The target was an archaeal DUF134 domain-containing protein.

Target sequence: MRIVENLPGSFLFGPLNVPPGRLEFLELGLGQVEALRLCDIEGLTQEEAAERLGISRRTLWTDLKEARSRVARALTEGLGIRIVSNGLEYKKE

Starting nanobody, numbered sequentially along the chain: EVQLVESGGGLVQAGESLRLSCAASGSTGIFLFVGWYRQPPGKQREGVAAIILDRIINYAESVKGRFAISKANAKNTVYLQMNSLRPEDTAVYYCKVLQGRGEYWGQGTQVTVSS

A model of the two together, with the target as the first chain:
Amino acid sequence: MRIVENLPGSFLFGPLNVPPGRLEFLELGLGQVEALRLCDIEGLTQEEAAERLGISRRTLWTDLKEARSRVARALTEGLGIRIVSNGLEYKKE
Amino acid sequence: EVQLVESGGGLVQAGESLRLSCAASGSTGIFLFVGWYRQPPGKQREGVAAIILDRIINYAESVKGRFAISKANAKNTVYLQMNSLRPEDTAVYYCKVLQGRGEYWGQGTQVTVSS
């Protein structure tokens, strides 16, 4: 059995006026966050971003499309975003 | 395929320092996550320190102020500087990276701290 209890496994964004326990979260992976940064902040083409990330252009396109949609949904529907910092599994109680 | 090799472990006295290295090969892109984990005797693997998106550095509470994670991008190497070591830091230390959609682990290096 594996317990991961003492590194942050994620970080959260959301409306500050809603307690986190009452907030629904959409997830983004680190690759999706970095795709947004490379393409939408740094202005790289999808081909350039895919090369930087070490993934196919198809995977980059999919990650970017999903990331953009989830951010837009979170903002328009008042949801949180959980950025999964990766691979951590929590012990189920 | 990324391969990771840890080194720098060993037997030391309480209060001493060690520097662990994790050399990566086979990388085809940036590392979205680099981190150190440890498995103490008879316990489950736990997180120690991480660099996330090359910008966010997190530490386990038990090692804050004593351990420092860093990396040398030109060498594809991640380091863990461990100062003021205590017997409870005794564990097998593993590095982990995330590249693309792949999660990769090293095989571990033993650190033993005697009183």

All structures and binding outcomes here were computed, and none was measured.

The first mutant was p.Gly29Gln/p.Ile52Asp. In the binder's CDR1, Gly29 grazed target Arg52, Leu53 and Gly54, while Ile52 in CDR2 rested against target Leu30 and Ser85. Predicted binding fell sharply relative to the starting design, which remained the running best. Gln29 hydrogen-bonded to the target's Glu51 backbone and Asp52 to its Ser85, but the Leu30 contact disappeared. Placing a charge beside that leucine may have been costly, though the mutations were not separated.

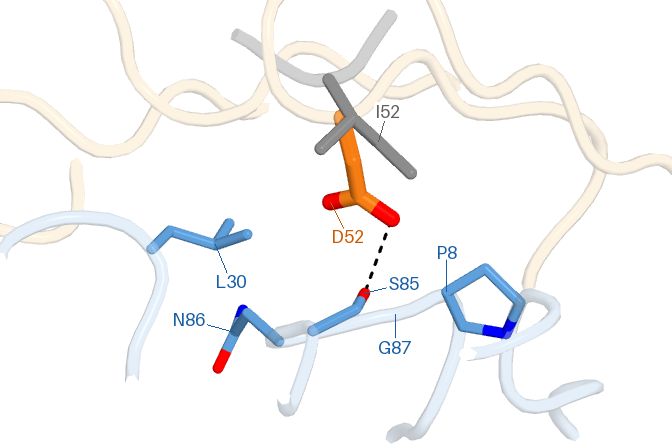
The p.Ile52Asp site near target Leu30 and Ser85, with the old side chain gray, the new one orange and target residues blue. The close-ups each come from a single predicted structure, whose polar contacts are dashed; some don't hold up in repeat predictions, and the text doesn't count them.

Next came p.Gly29Tyr/p.Gly100Arg, replacing the same CDR1 glycine and one in CDR3 that brushed target Leu53 and Ile55. Predicted affinity improved, and this became the running best. The pose shifted: Tyr29 lay against target Leu53 and Gly54, while Arg100 met target Ile55 and took over binder Arg101's salt bridge to target Asp63. Either larger side chain could have helped by filling vacant space.

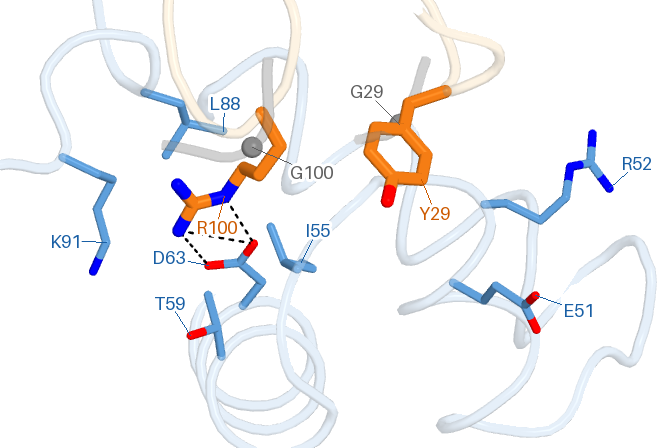
The p.Gly29Tyr/p.Gly100Arg sites, with target Arg52, Ile55 and Asp63.

In p.Ala50Leu/p.Ile52Leu, both mutations fell in CDR2, where Ala50 skimmed target Pro8 and Ile52 touched target Gly9 and Leu30. The model returned severely impaired binding, and the pair was dropped. It could not place the binder reliably, leaving no contacts to explain the loss.

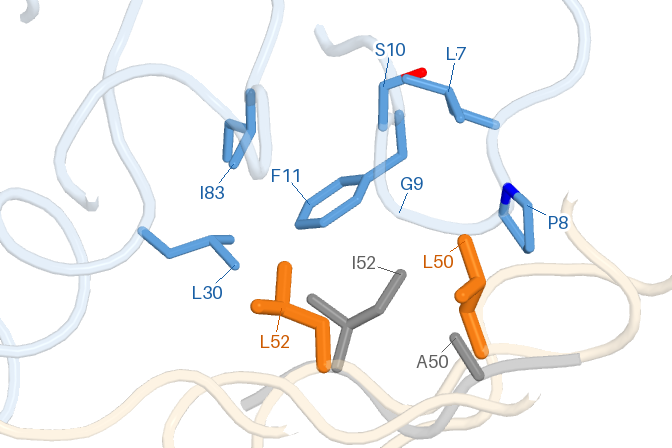
The p.Ala50Leu/p.Ile52Leu mutant laid onto the earlier pose, near target Pro8, Gly9 and Leu30.

The mutation p.Glu103Ile changed a CDR3 residue with no persistent target partner. It appeared inconsequential for predicted binding and was not kept. Ile103 reached target Glu89, but a hydrocarbon probably gained little against an acidic side chain.

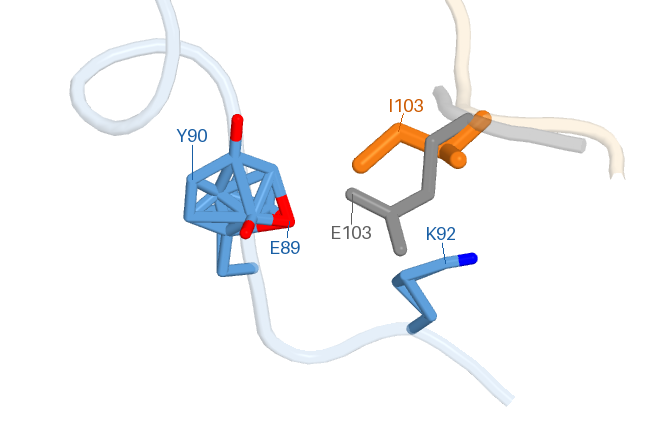
The p.Glu103Ile site, with target Glu89 and Tyr90.

The mutant p.Gly102Phe/p.Glu103Arg altered two CDR3 neighbours, neither in steady contact with the target. It was expected to bind far less avidly than the running best and was discarded. Phe102 met target Tyr90 and Arg103 met target Glu89, while binder Arg101 left target Gly54. Losing the flexible glycine may have distorted the loop.

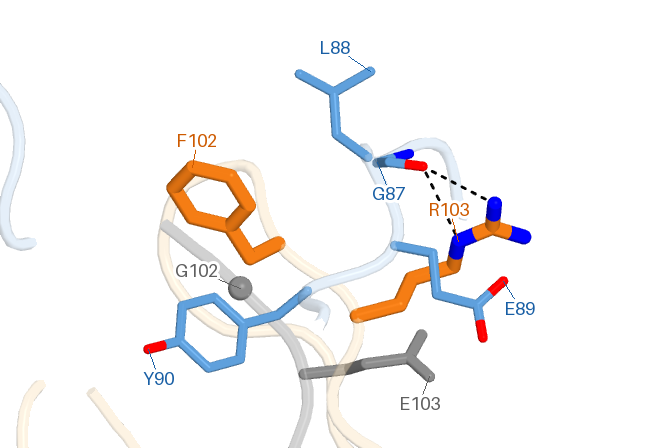
The p.Gly102Phe/p.Glu103Arg sites, with target Glu89 and Tyr90.

With p.Ile30Asp, the change fell on a CDR1 residue nestled among the target's helical Glu34, Leu38, Arg52 and Leu53, its backbone hydrogen-bonded to that of Arg52. The predicted effect was to reduce binding, so Ile30 stayed. Asp30 kept the backbone bond and formed a salt bridge with target Arg52, but lost both leucines and sat near the negative Glu34. The ion pair apparently could not repay the repulsion and lost hydrophobic contact.

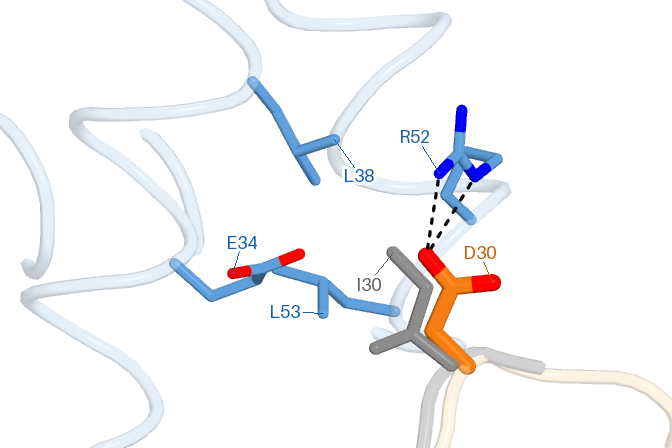
The p.Ile30Asp site, with target Glu34, Leu38, Arg52 and Leu53.

The mutation p.Gly102Tyr returned to the CDR3 glycine that lacked a target partner. Modelled binding moved steeply downward, and the glycine was retained. Tyr102 found no stable partner either, while binder Ile30 lost target Glu34, Leu38 and its backbone bond to Arg52. Both aromatics tried here accompanied losses elsewhere, suggesting that bulk at this position disturbed the binder's seating.

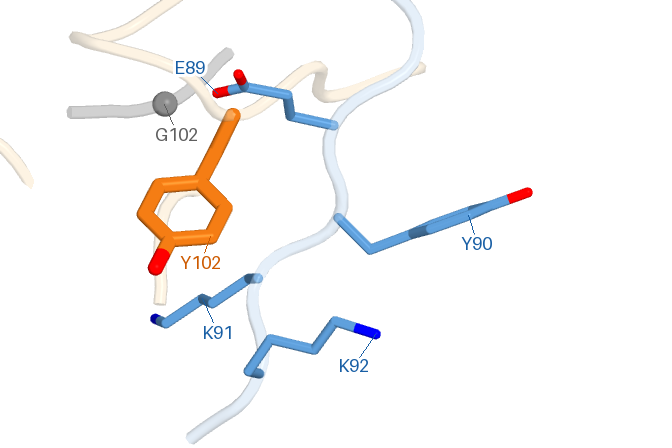
The p.Gly102Tyr site, with target Glu89, Tyr90 and Lys91.

Then p.Ala50Pro replaced the CDR2 alanine at the edge of target Pro8. Predicted affinity was badly compromised, and the running best stood. No dependable complex emerged. Proline lacks an amide hydrogen and restricts the backbone, so it may have disrupted the binder's own strand.

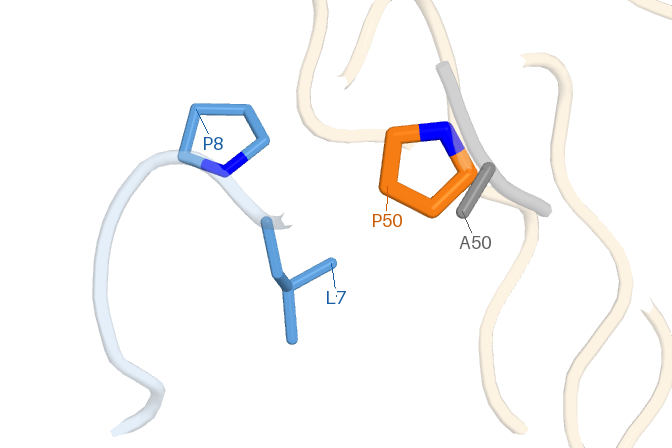
The p.Ala50Pro site, with target Leu7 and Pro8.

In p.Ile52Leu/p.Leu98Gly, the original CDR2 isoleucine contacted target Gly9 and Leu30, and the CDR3 leucine only grazed target Leu30 and Ser85. The model reported essentially unaltered binding, and neither mutation was adopted. Leu52 kept both partners and added target Phe11, while Gly98 made no lasting contact. Leucine thus seemed acceptable at 52, unless the two effects cancelled.

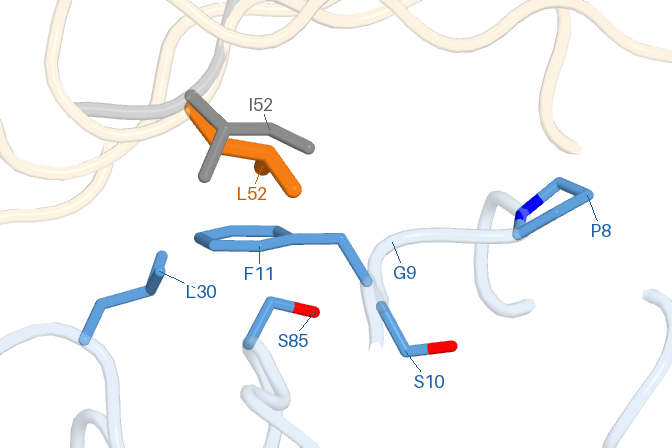
The p.Ile52Leu site, with target Gly9, Phe11 and Leu30.

The mutant p.Ala50Leu/p.Leu98Ile combined two lightly engaged positions, one beside target Pro8 and the other beside target Leu30 and Ser85. It appeared beneficial to predicted binding and became the running best. Leu50 settled against target Leu7, whereas Ile98 merely brushed target Ser85. Binder Tyr29 gained target Arg52, and binder Asn58 left target Pro8. The leucine pairing was a plausible but unisolated cause. Since Leu50 and Leu52 were each tolerated in other company, their earlier failure together may have reflected crowding.

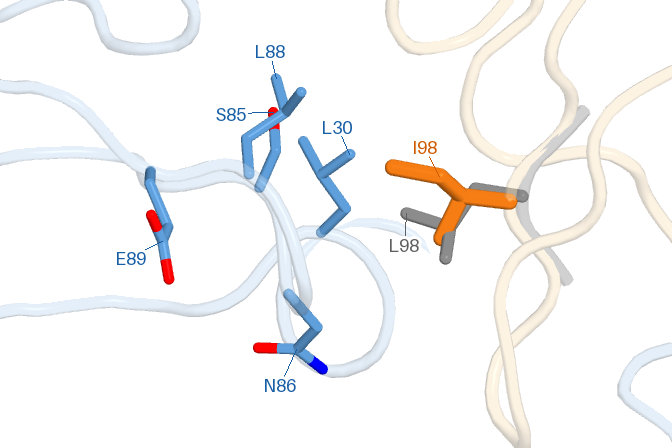
The p.Leu98Ile site, with target Leu30, Ser85 and Asn86.

The mutation p.Tyr59Phe removed the hydroxyl from a CDR2 residue just within reach of target Leu7. This binder was expected to bind about as avidly as the running best and was set aside. Phe59 remained equally peripheral, so the hydroxyl probably contributed little.

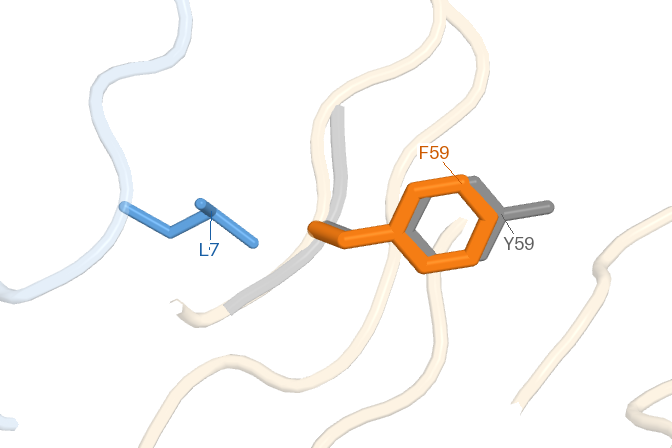
The p.Tyr59Phe site, with target Leu7.

Next, p.Glu103Lys reversed the charge of a CDR3 residue that now skirted target Gly87 and Leu88. It left predicted binding basically as it was and was not carried forward. Lys103 formed a salt bridge with target Glu89, but an ion pair at the rim may scarcely repay the cost of shedding water.

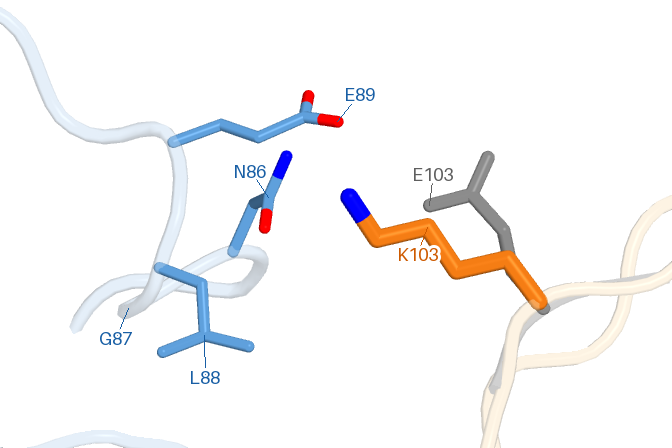
The p.Glu103Lys site, with target Leu88 and Glu89.

In p.Asn58Ile, the residue replaced was a CDR2 asparagine lying against target Leu7. Per the model, binding moved upward, making this the running best. Ile58 rested on target Pro8, whose nonpolar ring presumably suited it better than an amide. Elsewhere, binder Glu46 gained target Val4, binder Ile52 gained target Ser85, and binder Lys96 hydrogen-bonded to the target's Asn86 backbone.

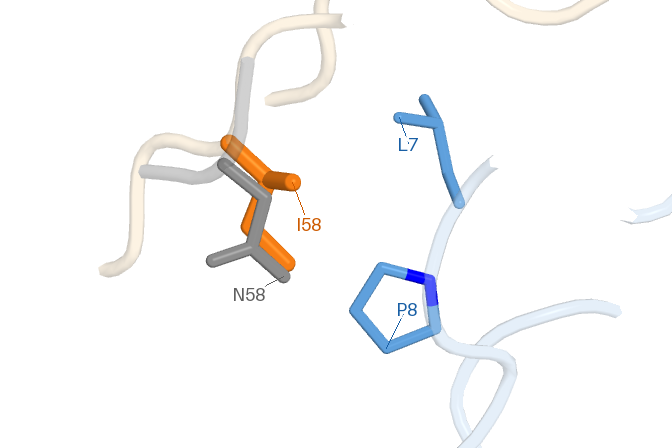
The p.Asn58Ile site, with target Leu7 and Pro8.

The mutation p.Leu32Ile reshaped a CDR1 side chain seated on the target helix at Leu30, Gly31 and Glu34. Predicted affinity was compromised, so Leu32 stayed. Ile32 lost target Gly31, and CDR3 lost contacts with target Gly54, Gly87 and the Leu88 backbone. Branching nearer the backbone probably fitted the helix less well.

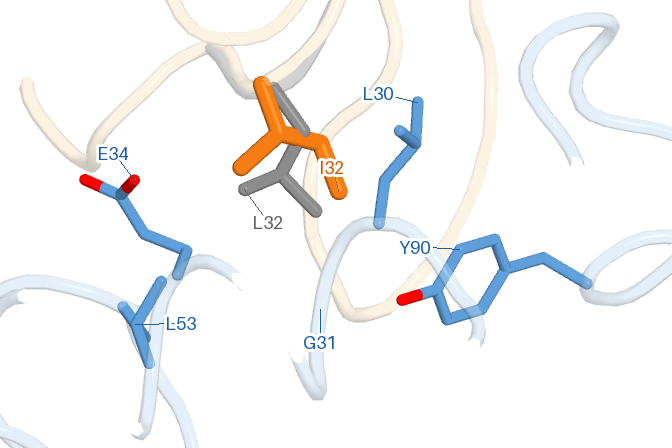
The p.Leu32Ile site, with target Leu30, Gly31 and Glu34.

Both CDR2 residues changed in p.Leu50Ile/p.Tyr59Asp faced target Leu7, the leucine closely and the tyrosine marginally. The model gave roughly unchanged binding, and the pair was not retained. Ile50 preserved the Leu7 contact and Asp59 stayed on the fringe, suggesting that either aliphatic shape served at 50 and that 59 mattered little.

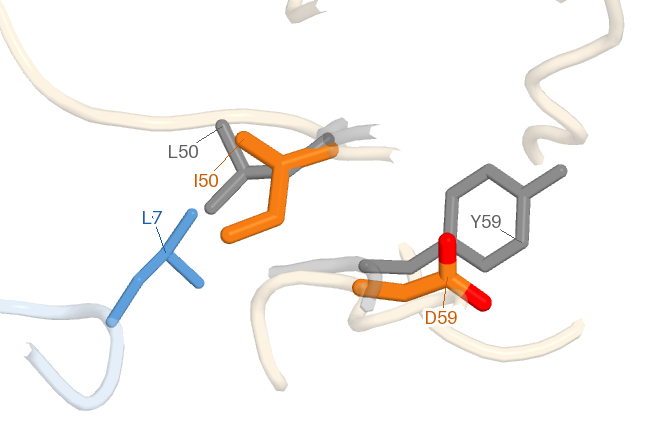
The p.Leu50Ile/p.Tyr59Asp sites, with target Leu7.

In p.Tyr29Ile/p.Ile56Leu, the outgoing CDR1 tyrosine covered target Arg52, Leu53 and Gly54, and the CDR2 isoleucine touched target Phe11. The pair appeared detrimental to predicted binding and was dropped. Leu56 kept Phe11, but Ile29 no longer reached Arg52, and binder Ile30 lost target Leu53. Removing the broad ring seemed the likelier cause, though neither mutation was tested alone.

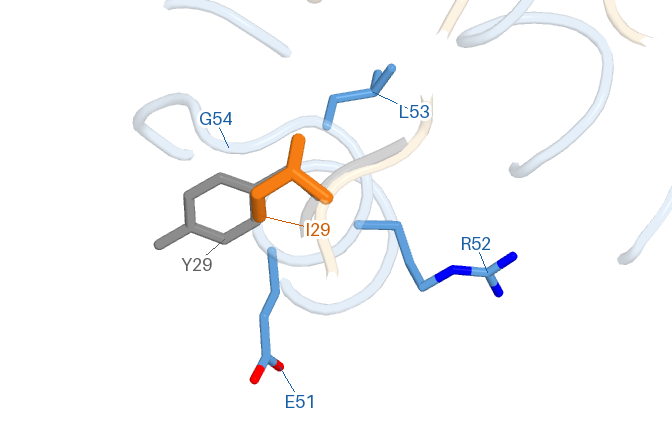
The p.Tyr29Ile site, with target Arg52, Leu53 and Gly54.

The mutation p.Leu32Glu put an acid in place of the CDR1 leucine against target Leu30, Gly31 and Glu34. The mutant was expected to bind much less avidly than the running best and was rejected. The model found no convincing arrangement, so the reason remained conjecture: a carboxylate would suit neither the target's hydrophobic Leu30 nor its negative Glu34.

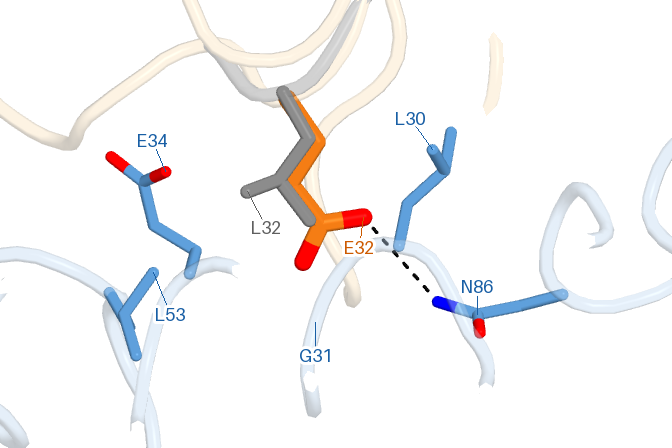
The p.Leu32Glu site, with target Leu30, Gly31 and Glu34.

The best design overall carried p.Gly29Tyr/p.Ala50Leu/p.Asn58Ile/p.Leu98Ile/p.Gly100Arg. Its interface was modelled with confidence, and its predicted binding was far better than that of the starting nanobody.

Final sequence: EVQLVESGGGLVQAGESLRLSCAASGSTYIFLFVGWYRQPPGKQREGVALIILDRIIIYAESVKGRFAISKANAKNTVYLQMNSLRPEDTAVYYCKVIQRRGEYWGQGTQVTVSS

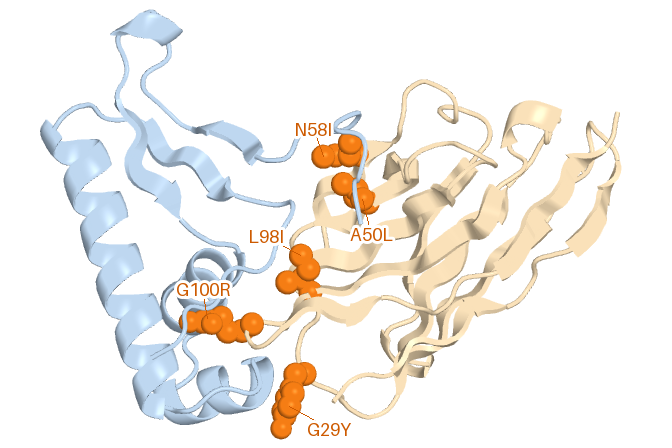
The final complex, with the target pale blue, the binder pale orange and the side chains changed from the start as orange spheres.

For this target, the predictions favored a largely hydrophobic grip. In CDR1, that meant Ile30 and Leu32 on the helical surface around target Leu30, Glu34 and Leu53, and probably a broad ring at 29 over target Arg52 to Gly54. In CDR2, it meant leucine or isoleucine at 50 against target Leu7, an aliphatic residue at 52 against target Phe11 and Leu30, and isoleucine at 58 on target Pro8. In CDR3, Arg100 paired with target Asp63, although its contribution was never isolated. Binder positions 59 and 103 offered little to gain.

The predictions argued against acids at binder positions 30 and 32 and probably 52, isoleucine at 32, proline at 50, leucines at 50 and 52 together, and aromatics in place of Gly102. They gave no reason to trade a fitted hydrophobic side chain for a new salt bridge or hydrogen bond.